Researcher: The target is a late competence development ComFB family protein from Piscirickettsia, possibly one domain of it.

Target sequence: MDTVYLPYTDEDLENLAIQLVYQEIDEIIKHQLEDFCHCKVCIQDIAAIALNHIPPIYQTSCIEKAKTLAKQGGQLKKLARIEVLKAIRKVKINSHCLDLRQDSMQT

Starting minibinder, 89 residues: NPSSRYANLSLEDFRRIVLSRANEHADDEEIRRLLRLLKEGRVEEVAERMRRYARRDAVFRGFVEVFAFKFGEQLRKNGIYEEVRAILQ

Co-folded model of the target and the binder:
């Protein structure tokens, strides 16, 4: 008998902070609140830095996430905004995309 | 068999189930319904249901936030992502 496959990429076990961080990044981009690179690597670096400063909120259902947002969503969104802005500024100083920006400026 | 018990769930029944946590299947049925409507191109029905959820209470508004994040690609493909996000603002 083979061992049971455990697909840990199952979206049912998710940290709500991930949603909050990506939503704040999206809002900052949409409203042009900061000038920074939007490539996948930079976005992931920003998200990782921010997530390391936000208490994890692991939940297994959309209903539980909805209940948490109803109770604490305003406070959690404010924390996520603060940590994302800090992360953006850190990534801008040490961005791996500086070489790519220099290349794209050749016009 | 048990998968059909929530096929015609009213908004009030869905809210009651969510608050009671009596049945974990309720969000699965509603999510499947919303995704089916998107696949069928019935985007205005999805948008109206999202508006009704957002007006209902904070938990149902939270559901709209979670759905828009989790299935944002599906909403964008159907041209209503920004409309759904505007409901939340």

How does this design sit on the target?

Modeller: It has no reliably predicted placement. All structures and binding effects here are computed, so experiments might show something different.

Researcher: How does R21Y/F69I look for binding?

Modeller: Poor; predicted binding deteriorates. Binder helix 2 trades a charge for a ring, and helix 5 trades a ring for a branched side chain. Neither design settles on the target, so contacts offer no explanation.

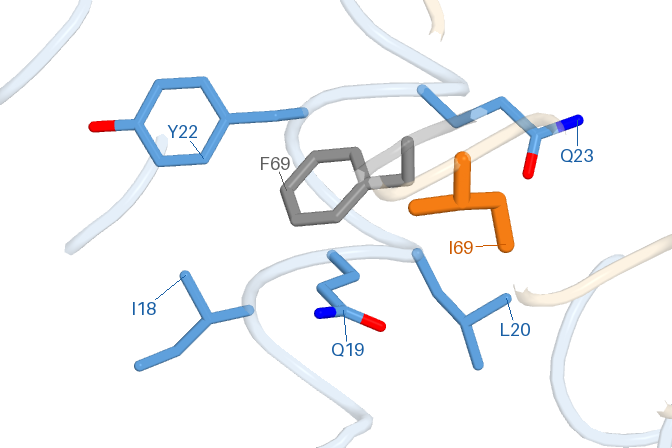
F69I near target I18, Q19 and Y22, with the old side chain gray, the new one orange and target residues blue. Dashes in these pictures mark polar contacts in a single prediction; the text goes by what most predictions agree on, which may be fewer bonds.

Researcher: Were the binder to carry F69Q/K70Y, how would it fare?

Modeller: Likely worse than the start. Helix 5 swaps a hydrophobic ring for an amide and a positive charge for tyrosine, and placement remains uncertain.

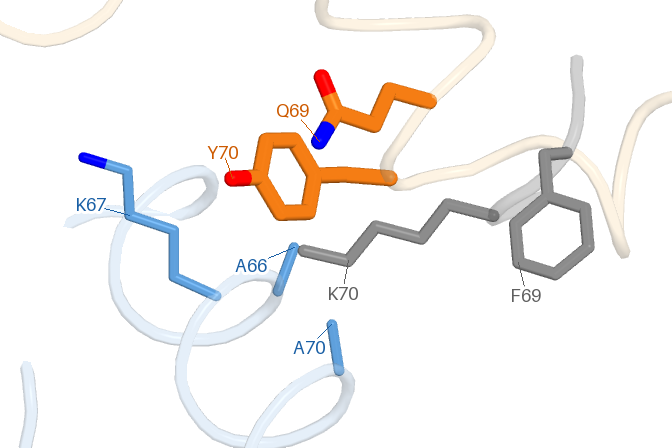
F69Q/K70Y near target A66, K67 and A70, with the old binder overlaid on the new pose.

Researcher: How does binding shift, if at all, with E24R/F69N?

Modeller: It shifts downward in the prediction. A binder loop reverses one charge and position 69 becomes small and polar, again without a dependable pose.

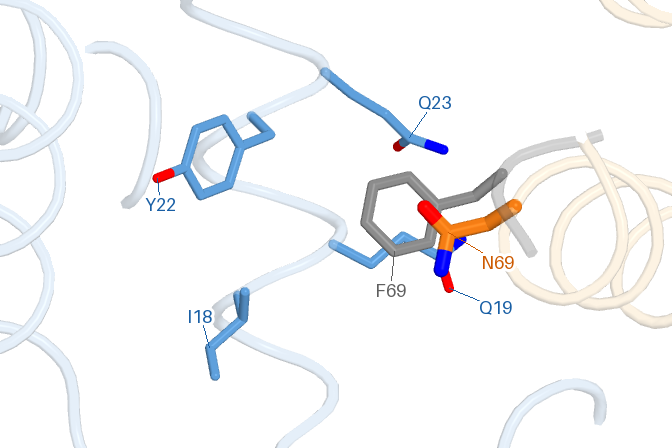
F69N near target I18, Q19, Y22 and Q23.

Researcher: Rate L19Y/F69T as positive, negative or null for affinity.

Modeller: Negative, most likely, with no interface to interpret. Every candidate so far removes binder F69, which suggests its ring matters, though a second change always accompanies it.

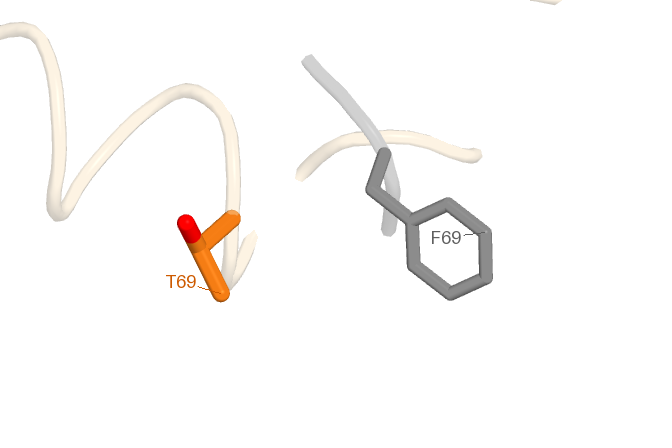
F69T with the old binder overlaid, and no target residue near enough to draw.

Researcher: Should A22T/F67M be considered a gain-of-binding variant?

Modeller: Yes, the predicted gain is large, making it the current lead. The binder now has a defined pose. M67, on helix 5, rests against target C62, while T22, on helix 2, makes no consistent contact. Flexible methionine may fit where a rigid ring cannot, but either change could be responsible.

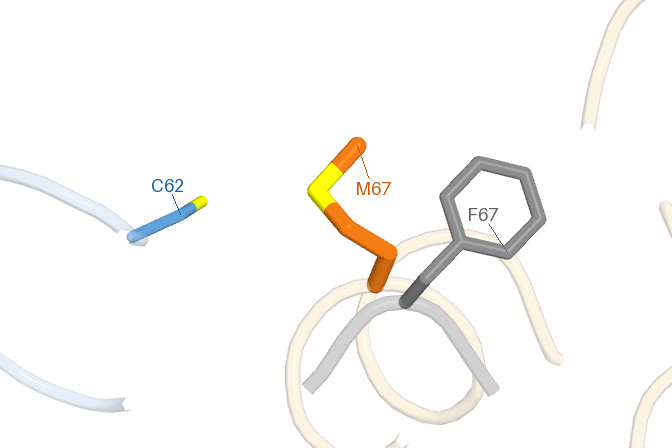
F67M beside target C62.

Researcher: Is A58P likely to strengthen binding?

Modeller: No, it probably weakens it greatly. Proline still meets target A70, as alanine does, and binder R85 gains a salt bridge to target E27. However, binder H25 loses target I63 and binder M67 loses target C62. Proline lacks a backbone NH and may distort helix 5.

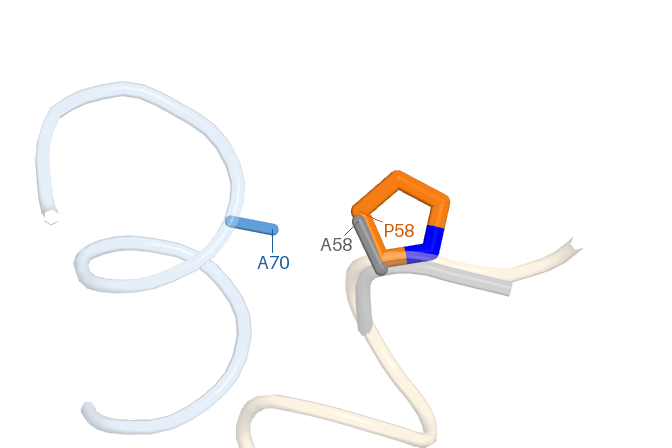
A58P beside target A70.

Researcher: What is the outlook for D28P/E44D?

Modeller: Promising; predicted binding improves, and both changes join the current lead. These positions, in binder helices 3 and 4, have no lasting target contact before or after. Any benefit is presumably indirect, perhaps through the binder's fold.

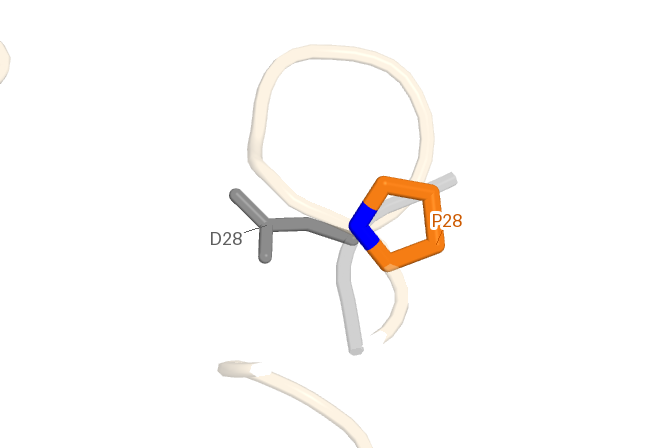
D28P, with no target residue near enough to draw.

Researcher: How would F63I/F71Q fare against the current lead?

Modeller: Likely far worse, with no trustworthy pose. Binder F63 lies across target C62, I63 and A66, a nonpolar patch that isoleucine may cover less well. Binder F71 has no regular target contact but could support the fold, so either loss may matter.

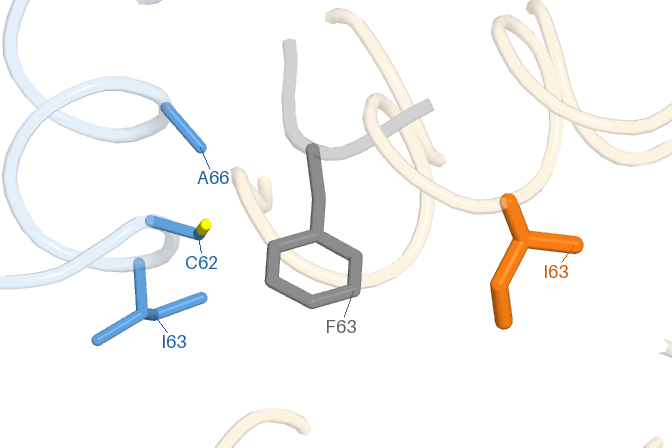
F63I overlaid on the earlier pose, by target C62, I63 and A66.

Researcher: Does binding move with T22I?

Modeller: It is predicted to rise, so T22I enters the current lead. Both side chains only graze target I63. Elsewhere, binder R76 and E82 gain salt bridges to target D26 and K30 respectively, while binder H25 loses contact with target K67. Replacing a hydroxyl with hydrocarbon may subtly adjust how the binder sits.

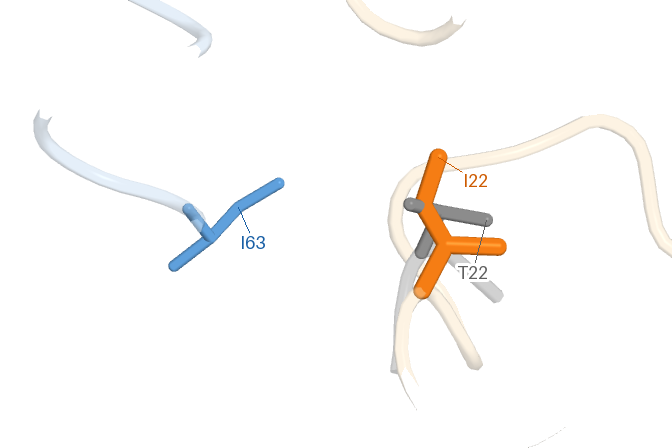
T22I beside target I63.

Researcher: Is A58V positive, negative or null for affinity?

Modeller: Strongly negative, most likely, and the pose becomes uncertain. Binder A58 sits against target A70. With both proline and valine faring badly, this spot seems to want a small residue that suits a helix.

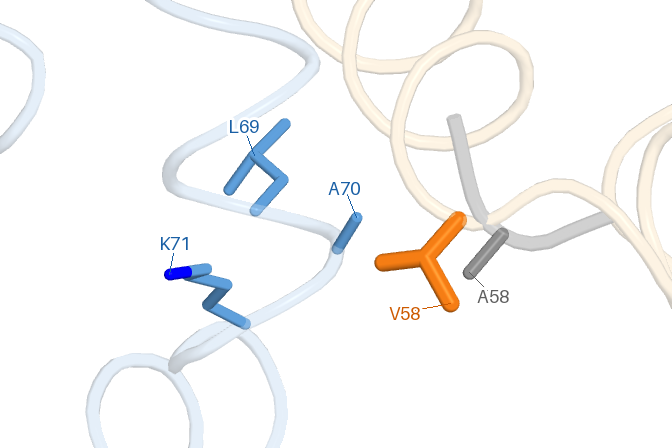
A58V overlaid on the earlier pose, by target L69, A70 and K71.

Researcher: Does E65R/E82H count as gaining binding?

Modeller: No, predicted binding falls sharply and placement is unreliable. In the current lead, binder E65 pairs with target K77, touches target L69 and has a backbone hydrogen bond with target Q19. Binder E82, on helix 6, pairs with target K30. The changes remove both acids facing these lysines, and arginine may add repulsion.

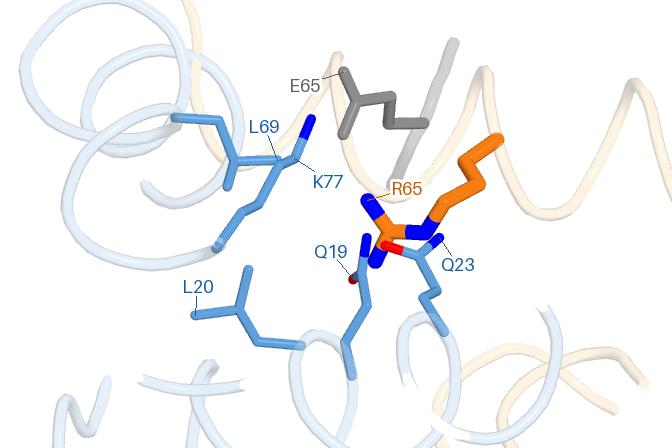
E65R overlaid on the earlier pose, by target Q19, L69 and K77.

Researcher: Would V66S strengthen binding?

Modeller: No, it probably weakens it. Serine keeps valine's contacts with target C62 and K65, while binder F69 gains target I18 and binder K70 pairs with target E14. But binder V59 loses target K67, and binder E65 loses target Q19 and L69. The smaller, polar side chain may let helix 5 shift.

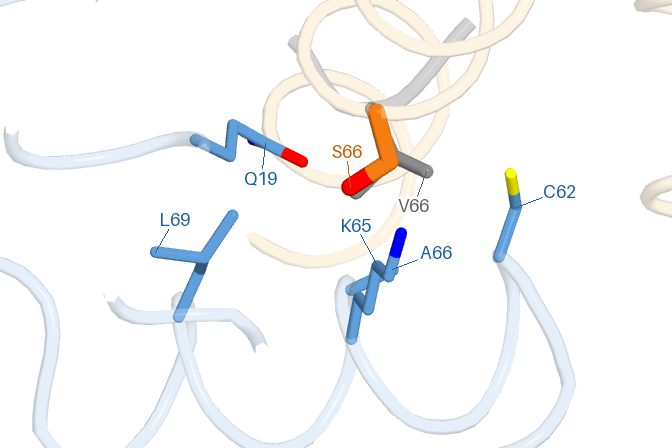
V66S near target C62, K65 and A66.

Researcher: How does I22A/F69R look?

Modeller: Very poor; predicted binding drops steeply, with no settled pose. Binder F69 normally lies against target Q19 and Y22, where arginine may replace a flat, nonpolar ring badly. Alanine also removes bulk near target I63, so the cause is ambiguous.

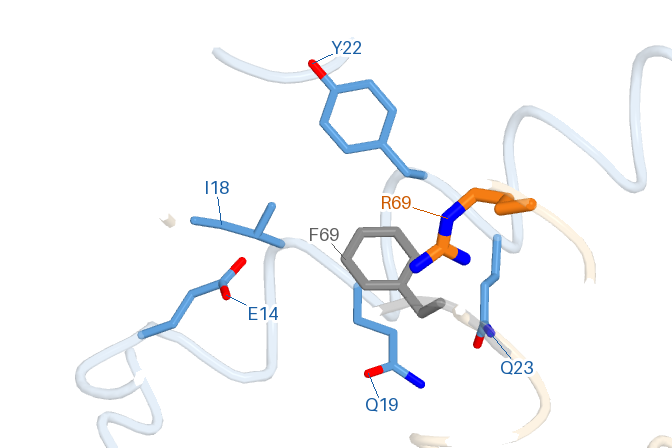
F69R overlaid on the earlier pose, by target I18, Q19 and Y22.

Researcher: Were the binder to carry G62D/E82F, how would it compare?

Modeller: Likely far worse than the current lead, and it cannot be placed reliably. Binder G62 just brushes target A66 and L69, so aspartate may force bulk and charge into a tight, nonpolar space. Phenylalanine at 82 also cannot form a salt bridge with target K30.

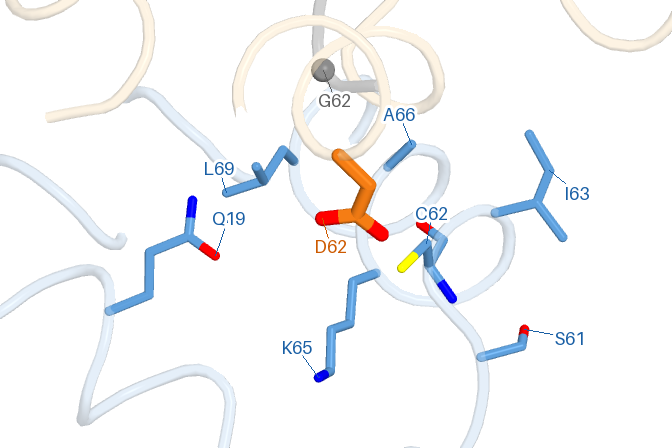
G62D overlaid on the earlier pose, by target K65, A66 and L69.

Researcher: Which way, if any, does binding shift with F69W?

Modeller: It hardly shifts in the prediction, so the current lead keeps F69. Tryptophan retains the packing on target Q19 and Y22, reaches target I18 and adds a hydrogen bond to target E14. A larger aromatic appears tolerated, though the extra contacts bring no evident gain.

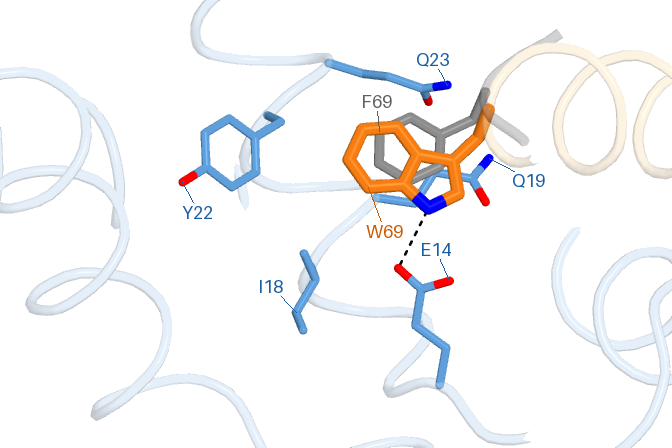
F69W near target E14, I18, Q19 and Y22.

Researcher: How do you rate V59T/R85T for affinity?

Modeller: Strongly negative, most likely, leaving no clear pose. Binder V59 leans on target K67, perhaps on its hydrocarbon stem, which would suit threonine's hydroxyl less. Binder R85 only skims target Q23 and E27, but its charge could still contribute.

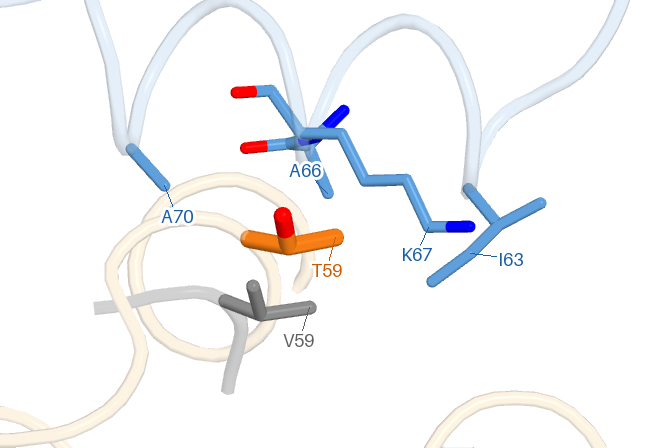
V59T overlaid on the earlier pose, by target I63, A66 and K67.

Researcher: Should K77R be considered a gain-of-binding variant?

Modeller: No, it is predicted to be about neutral and is not carried forward. This helix 5 position on the binder keeps its positive charge, and neither side chain engages the target consistently.

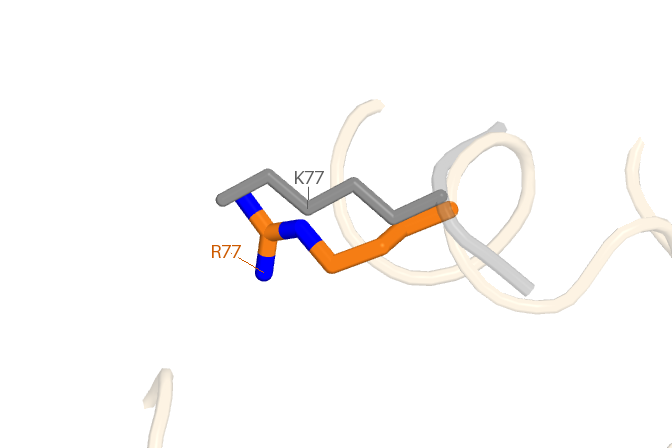
Binder K77R, with no target residue near enough to draw.

Researcher: Is I22W/F69Q likely to strengthen binding?

Modeller: No, it probably weakens it severely, and the pose is in doubt. Glutamine removes the ring that meets target Q19 and Y22, while tryptophan may crowd the space near target I63. Their effects cannot be separated.

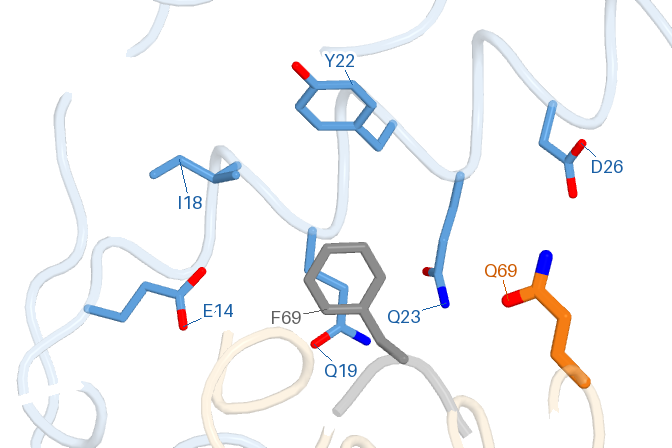
F69Q overlaid on the earlier pose, by target I18, Q19 and Y22.

Researcher: How does R76L/R85I look for binding?

Modeller: Very poor; predicted binding falls heavily, without a credible placement. Binder R76 forms a salt bridge with target D26, and binder R85 lies near target E27. Putting two hydrocarbon side chains by this acidic stretch plausibly removes useful attraction.

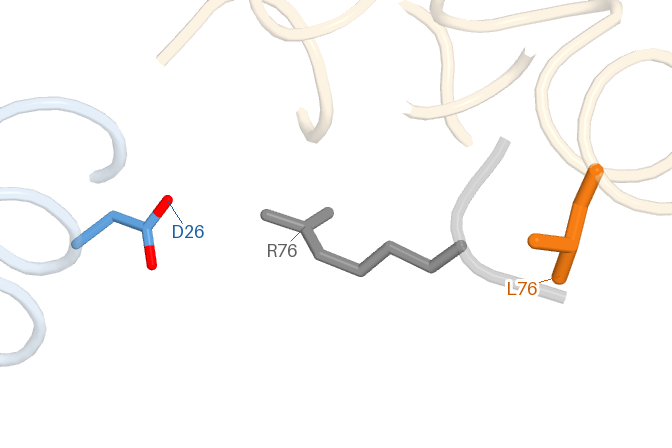
R76L overlaid on the earlier pose, by target D26.

Researcher: Which design comes out best overall?

Modeller: The one carrying A22I/D28P/E44D/F67M. Its predicted binding is far better than the start's, with a confidently modelled interface.

Final sequence: NPSSRYANLSLEDFRRIVLSRINEHADPEEIRRLLRLLKEGRVDEVAERMRRYARRDAVFRGFVEVMAFKFGEQLRKNGIYEEVRAILQ

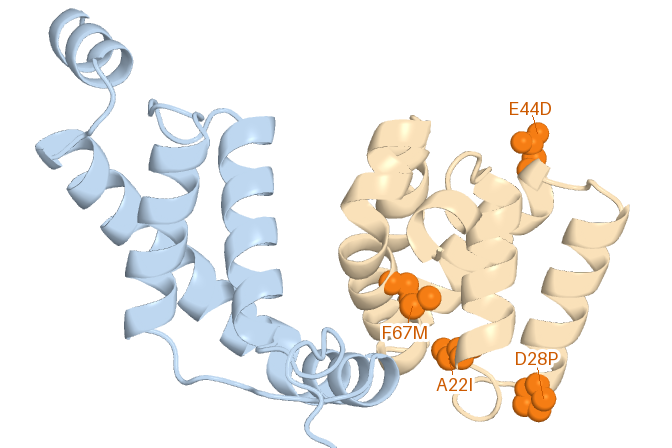
The final complex, with the target pale blue, the binder pale orange and side chains that differ from the start as orange spheres.

Researcher: What does this target want from a binder?

Modeller: The predictions favor a largely nonpolar face on binder helix 5, against the target helix running from C62 to A70. Binder F63, V66 and M67 gather around target C62, binder V59 meets target K67, and binder loop residue H25 meets target I63. Small residues appear best at binder 58 and 62, an aromatic at 69 against target Q19 and Y22, and isoleucine over threonine at binder 22.

Around that face, they favor complementary charges: binder E65 with target K77, binder K70 with target D12, binder R76 with target D26, and binder E82 with target K30.

They argue against proline or valine at binder 58 and serine at 66. Less certainly, because the evidence comes from paired changes, they also discourage removing the rings at 63 and 69, adding polarity at 59 or 62, and giving up the charges at 65, 76 and 82.